# Reshaping a minibinder against acylphosphatase

The starting design is a helical, 76-residue minibinder that lies along a helix near the C-terminus of its target, an acylphosphatase from Methanomicrobiales. All structures and outcomes here are computed predictions, with no measurements behind them.

Starting design: NFEEVFEENYKKNEKDMEEFMEYIIKESKKTGLSLDEAIDKIAEDSEVFAEMDEEEKKLFLMGLKMIGKYVKKKLQ

Target: MKRFVATARGRVQRVGYREHVYNETFERNISGYVMNLKNGEVEIVAEGSEQDLRGFINEINIIRRPIAVKSFTVRWEEATGEYADFEIIRGEIQDELFERVDCMLLQCAETMYRN

Predicted starting complex, target first:
Amino acid sequence: MKRFVATARGRVQRVGYREHVYNETFERNISGYVMNLKNGEVEIVAEGSEQDLRGFINEINIIRRPIAVKSFTVRWEEATGEYADFEIIRGEIQDELFERVDCMLLQCAETMYRN
Amino acid sequence: NFEEVFEENYKKNEKDMEEFMEYIIKESKKTGLSLDEAIDKIAEDSEVFAEMDEEEKKLFLMGLKMIGKYVKKKLQ
């Protein structure tokens, strides 16, 4: 069992990135969390097999519109076993509300942009 | 068209959109800003908007204008 602590920088907040990260744990046995930081970055802590964690990194260190990870730093650590599952840590209610509205409007824009 | 795309997404997110509109109304009353000015302030603070190319910005702003129309109808 391994653990990493990562910081994603770029277009990673208010673009559905936390949900993308969470969804990528479904086929892997990964525990930990993903969280928006006040500085606009996203923190990811994950524990699992090294194989699962390396595959996970490949799927979350991406540029896929509207998501654009411009910098992804990783620190490997000994697993603690402290997490039962993987969760999204959510912030203040109004900040979460703004993210949902921004995501909806971005989704509208993406649909029109392709057409 | 954009209005149809917006209407579909609005219905899927109706609870969140209603809460957002109530927040805009409260912010407008609290600050003395017009509804449009309150919306503009919220958008100004968005890193999503700041990172967009000009065509995406145009479409995003069309969405904000739709929200403004809904807020004004809600107050009538």
């Amino acid at each position: 069992m391994k653990r990493f602590v990562a910081t994603a920088r770029g277009r990673v907040q208010r673009v559905g990135y936390r949900e993308h990260v969470y969804n990528e744990t479904f086929e892997r046995n990964i525990s930990g969390y993903v969280m928006n930081l006040k500085n606009g970055e996203v923190e990811i802590v994950a524990e699992g097999s090294e194989q699962d964690l390396r595959g996970f990194i490949n799927e979350i260190n991406i540029i896929r519109r509207p998501i654009a990870v411009k910098s992804f730093t990783v620190r490997w650590e000994e697993a603690t076993g402290e997490y039962a599952d993987f969760e999204i840590i959510r912030g203040e209610i109004q900040d979460e509300l703004f993210e949902r509205v921004d995501c909806m409007l971005l989704q509208c824009a993406e649909t029109m942009y392709r057409n | 068209n954009f209005e149809e795309v917006f209407e579909e997404n609005y219905k899927k997110n109706e609870k969140d959109m209603e809460e957002f509109m109530e927040y805009i109304i409260k912010e407008s009353k609290k600050t003395g800003l017009s509804l449009d000015e309150a919306i503009d302030k919220i958008a100004e603070d968005s890193e999503v908007f700041a990172e967009m190319d000009e065509e995406e910005k145009k479409l995003f702003l069309m969405g904000l204008k739709m929200i403004g129309k809904y807020v004004k109808k809600k107050l009538q």

Binder helix 1 follows a largely hydrophobic stripe from target Q94 to M112, while helix 4 covers target L105 and A109. Binder V48, E51, D53 and E56 face loops bearing the target arginines R11, R14 and R65.

## Step 1: D53N

What is the verdict on D53N? It is predicted to be neutral. Binder loop residue D53 forms a salt bridge with target R65 and a hydrogen bond to Y113, whereas the uncharged amide only grazes R65. Those polar links therefore seem dispensable. The starting sequence remains the working design.

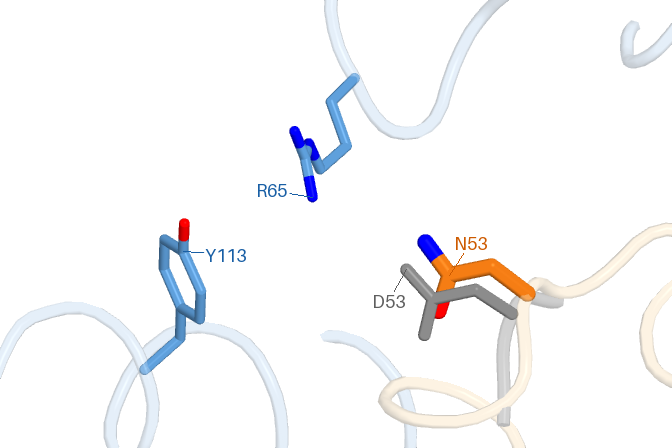
D53N beside target R65 and Y113, with the old side chain gray, the new one orange and target residues blue. The close-ups each come from a single predicted structure, whose polar contacts are dashed; the discussion ignores those that don't recur across predictions.

## Step 2: F2N

In which direction does F2N shift affinity? Downward, by prediction. In binder helix 1, F2 rests against target C108 and M112; with asparagine, the binder cannot be placed reliably. A small polar group is probably a poor partner for these sulfur-containing side chains. F2 stays.

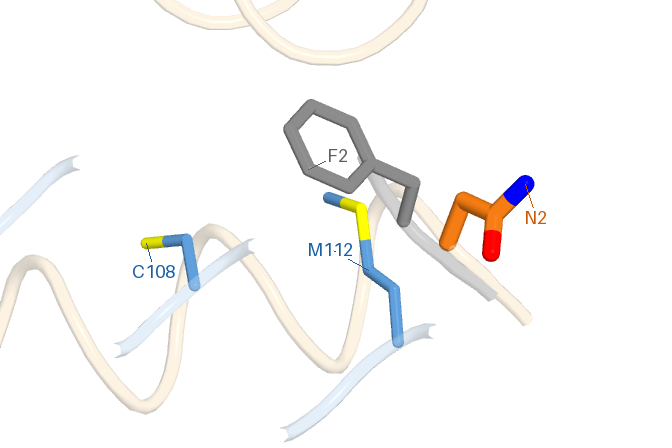
F2N with target C108 and M112.

## Step 3: E56D

Does the E56D variant bind less well than the working design? No, it is expected to bind about as well. The shorter acid in binder helix 4 keeps both salt bridges, to target R11 and R65, which may explain the tolerance. Binder F20 loses target L97, and binder D53 its hydrogen bond to Y113. E56 is retained.

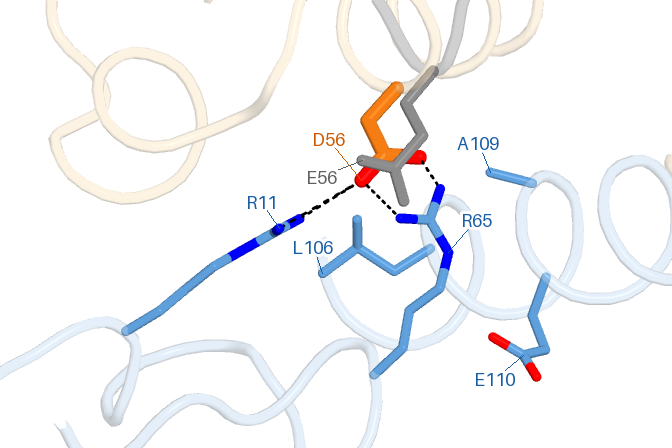
E56D among target R11, R65, L106, A109 and E110.

## Step 4: E51M

Can E51M be regarded as beneficial? Yes, the predicted benefit is large. In binder helix 3, E51 leans on target R11 and pairs with K70. Methionine gives up that salt bridge and lies against both G10 and R11, suggesting that this target loop prefers flexible, nonpolar packing. Although binder F20 loses target L97, E51M enters the working design.

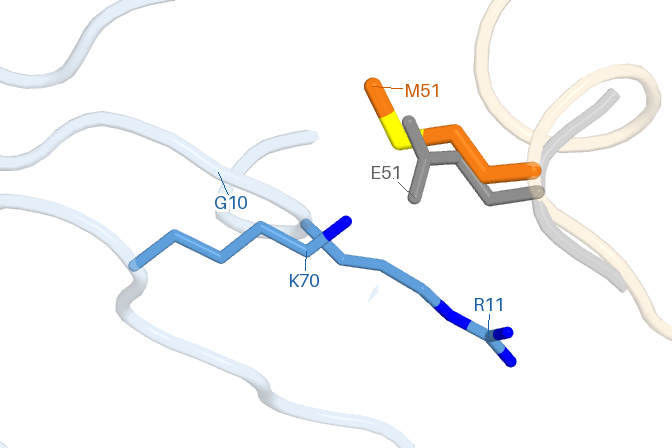
E51M near target G10, R11 and K70.

## Step 5: M51R

Would M51R make binding worse or better? Far worse, in the prediction. The fit of methionine against target G10 and R11 gives way to a complex with no dependable arrangement. Repulsion from target R11 and K70 is a plausible cause. M51 stays.

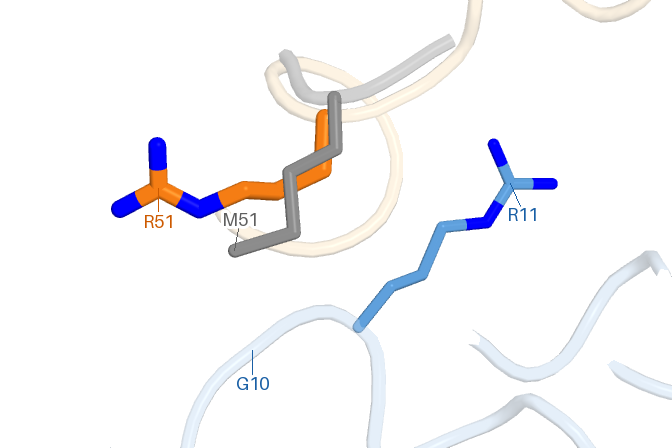
M51R overlaid on the earlier design's pose, with target G10 and R11.

## Step 6: V48K

Could V48K give the binder a tighter hold? No, the computed hold is much looser. In binder helix 3, V48 now contacts target R14 and D102, but the lysine variant's placement is uncertain. Lysine might in principle pair with D102, yet confining a positive charge beside R14 probably costs more. V48 is kept.

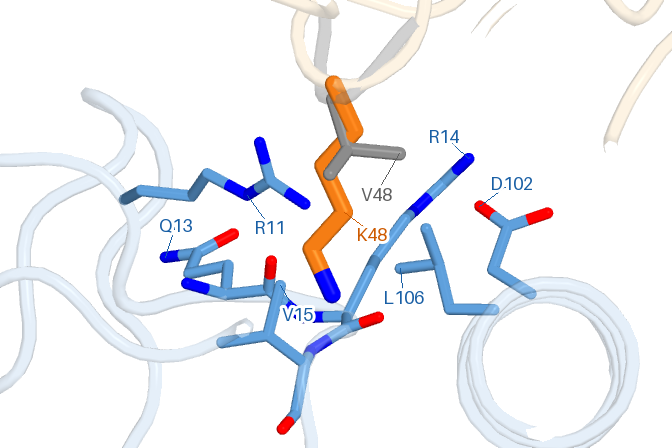
V48K overlaid on the earlier design's pose, near target R11, R14, V15, D102 and L106.

## Step 7: V5A+E47W+M51D

What is the verdict on V5A+E47W+M51D? It is predicted to be detrimental. In binder helix 1, V5 nestles against target C108, T111 and M112, while alanine scarcely reaches the first two. In helix 3, E47 skims target G40, and tryptophan adds only glancing contact with Q13 and R14. Binder D51 keeps target R11 but loses G10.

Thinner packing may be responsible, even though binder F60 gains target L106. No single replacement can be blamed, and none is kept.

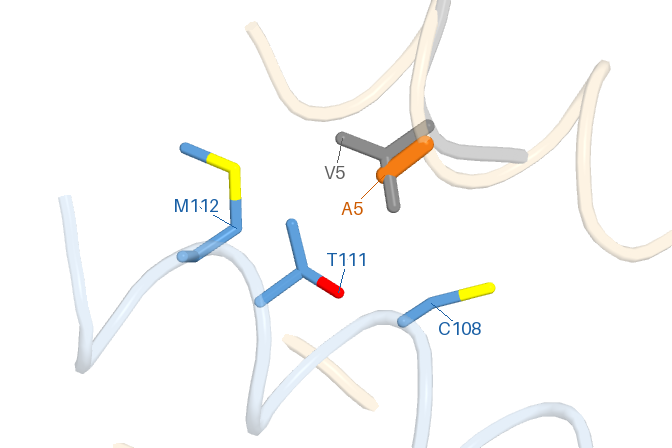
V5A with target C108, T111 and M112.

## Step 8: F6L+M51E+E56S

Which way does F6L+M51E+E56S move affinity? Sharply downward, as modelled. Beforehand, binder F6 touches target L105, M51 covers target G10 and R11, and E56 bridges target R11 and R65 while also engaging Y113. The variant yields no trustworthy pose. Undoing the favorable E51M probably contributes, and the smaller side chains at binder positions 6 and 56 may add to the loss. The working design stands.

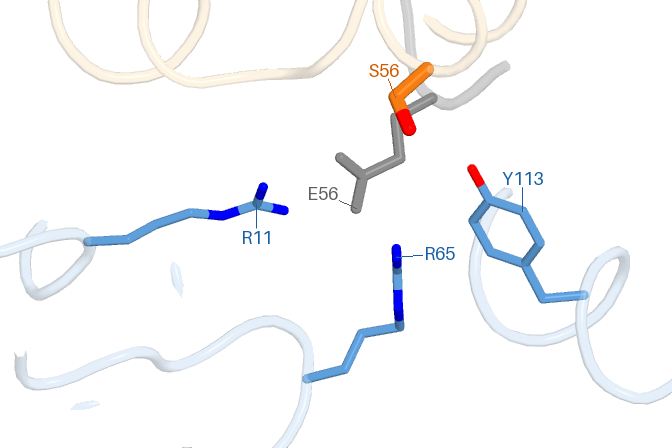
E56S overlaid on the earlier design's pose, with target R11, R65 and Y113.

## Step 9: D16P+F20L+M51I

Does the D16P+F20L+M51I variant bind less well? Yes, it is predicted to bind far less well. In binder helix 1, D16 contacts target L97 and forms a salt bridge with R100, while F20 meets target F98 and V101. Binder M51 lies on target G10 and R11. The new contacts cannot be read with confidence. Proline may disrupt the helix, and leucine and isoleucine may fit poorly, but these effects are not separable. All are discarded.

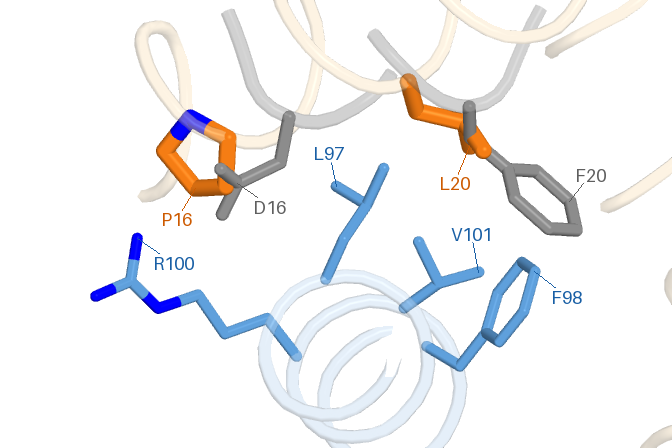
D16P+F20L with target L97, F98, R100 and V101.

## Step 10: V48L

Does V48L count as beneficial for engaging the target? Yes, a gain is predicted. Valine reaches target R14 and D102; leucine keeps both and extends to R11, V15 and L106. It appears to fill a recess between the target's loop and helix without the charge that lysine brings. V48L joins E51M in the working design.

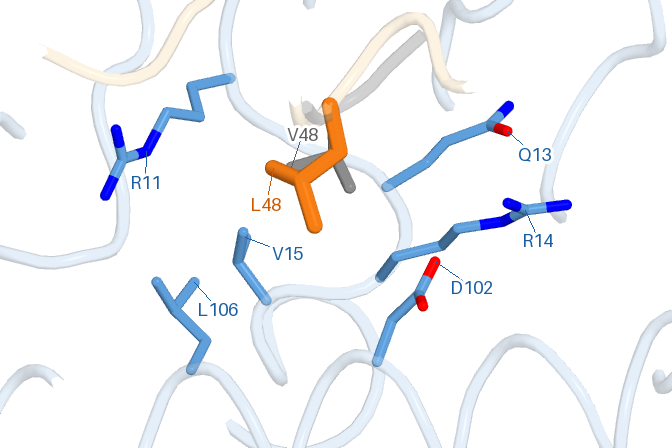
V48L among target R11, R14, V15, D102 and L106.

## Step 11: N9A+S46N+E47P

Would N9A+S46N+E47P make this binder worse or better? Better, as computed. In binder helix 1, A9 keeps target M104 but gives up C108. In a binder loop, N46 turns serine's faint contacts with target R14 and D102 into hydrogen bonds. Binder P47 brushes R14, where glutamate has no steady partner.

Elsewhere, binder F6 gains target M104, M51 adds a backbone hydrogen bond to target R11, and E56 settles against target R65. The new hydrogen bonds may help, as may proline stiffening the start of helix 3, but the credit belongs to the set. All three are carried forward.

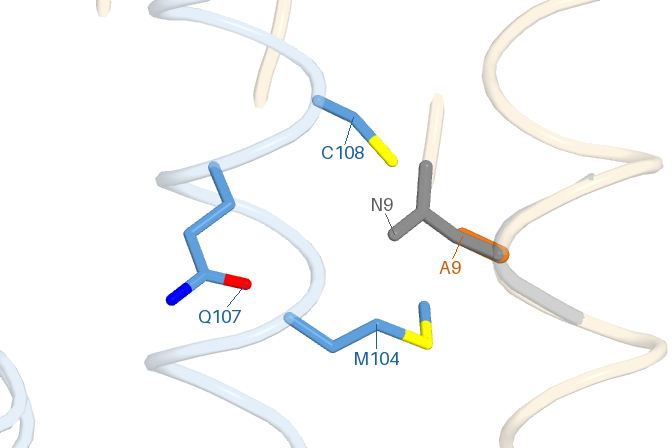
N9A with target M104, Q107 and C108.

## Step 12: F2Y

Could F2Y tighten the hold on the target? No, the modelled hold stays similar. Tyrosine covers target C108 and M112 as phenylalanine does, suggesting that the ring is what counts. Binder D53 and E56 lose their salt bridges to target R65 at no evident cost. F2 remains.

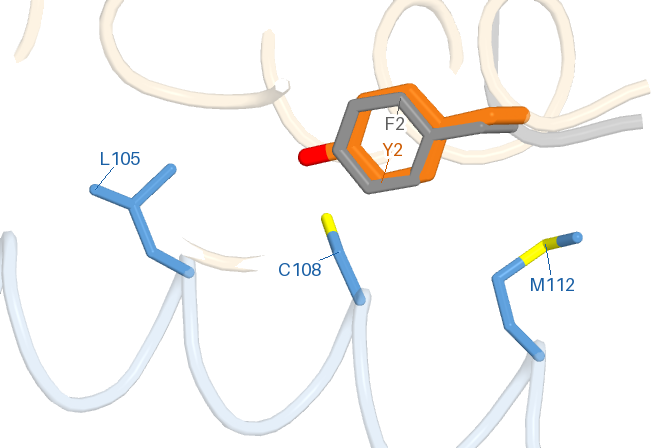
F2Y with target L105, C108 and M112.

## Step 13: F2Y+E4K+M66F

What is the verdict on F2Y+E4K+M66F? Neutral, by prediction. Binder Y2 again preserves the contacts with target C108 and M112. Positions 4 in helix 1 and 66 in helix 4 have no steady target partner before or after, which fits the outcome. Binder P47 sits more firmly on target R14, but the set is not adopted.

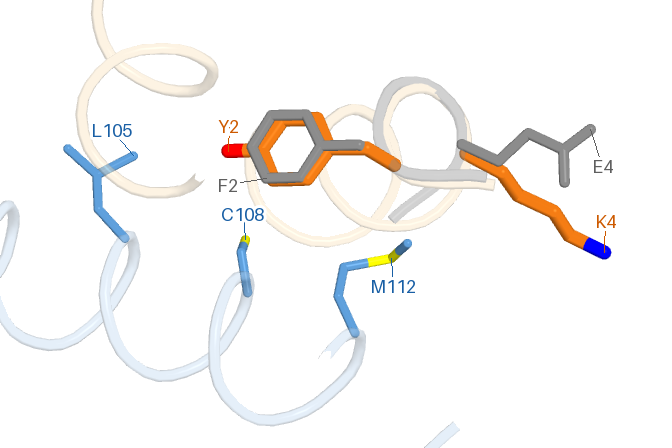
F2Y+E4K with target L105, C108 and M112.

## Step 14: V71A

In which direction does V71A shift affinity? Neither; predicted affinity is about the same. At this site in binder helix 4, neither valine nor alanine engages the target. A close approach of like charges, binder E56 and target E110, disappears without apparent benefit. V71 stays.

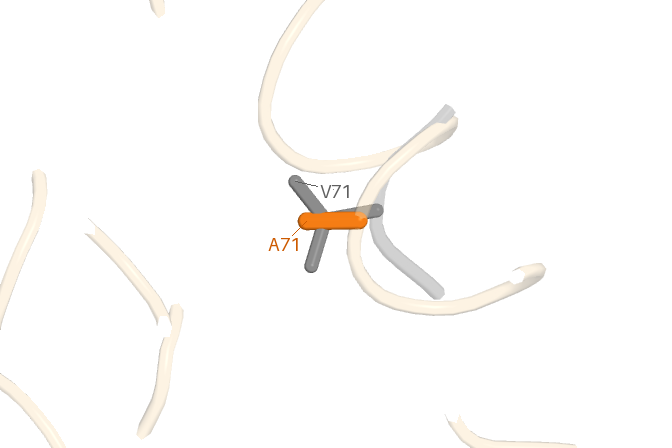
V71A, with no target residue close enough to draw.

## Step 15: F20W+E56R+G63A

Does the F20W+E56R+G63A variant bind less well? Yes, its computed binding is far weaker. Binder position 20 trades target F98 and V101 for I93 and L97. Charge reversal at binder position 56 swaps salt bridges with target R11 and R65 for one with D102. In helix 4, G63 grazes target L105, and alanine adds only a light touch on V101.

The whole binder shifts, rearranging the contacts along helix 1. The bulkier ring and reversed charge are both plausible causes, and the set is dropped.

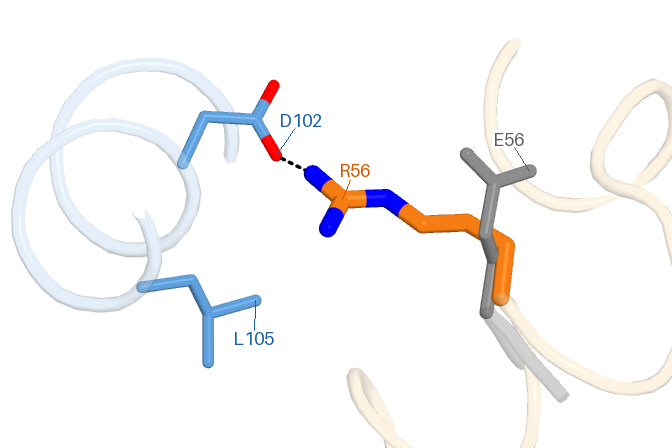
E56R with target D102 and L105, the old binder overlaid on the new pose.

## Step 16: N1T+P47Q+M51I

Can N1T+P47Q+M51I be regarded as beneficial? No, it is predicted to be strongly detrimental. At the binder's N-terminus, either residue only skims target M112. Binder Q47 loses proline's light contact with target R14. Binder I51 still touches target R11 but lacks the backbone hydrogen bond, and L48 loses R11 too. Branched isoleucine or the missing proline may unsettle helix 3. None of these replacements is kept.

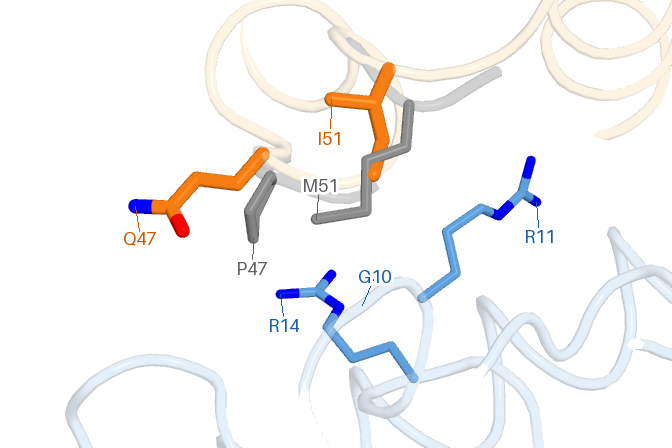
P47Q+M51I with target G10, R11 and R14.

## What this target wants

The best design carries N9A+S46N+E47P+V48L+E51M. It is predicted to bind far better than the start, with a confidently modelled interface.

Final design: NFEEVFEEAYKKNEKDMEEFMEYIIKESKKTGLSLDEAIDKIAEDNPLFAMMDEEEKKLFLMGLKMIGKYVKKKLQ

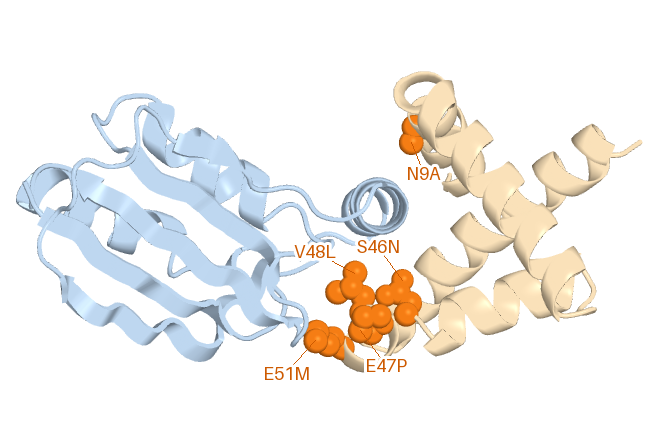
The final complex, with the target pale blue, the binder pale orange and side chains that differ from the start as orange spheres.

The predictions favor a hydrophobic face along the target helix, built from binder F2, V5, F6, M17, F20, Y23, L59, F60, L64 and I67, with either F or Y at position 2. Against the target's R11 loop, they favor leucine at binder position 48 and methionine at 51. Hydrogen-bonding N46 is favored in combination with A9 and P47. Either acid suits binder position 56, while the charge at 53 appears optional.

They disfavor asparagine at binder position 2 and positive charge at 48 or 51. Proline at 16, a resized side chain at 20, isoleucine at 51 and loss of the acid at 56 also warrant caution, though the evidence comes only from combined replacements.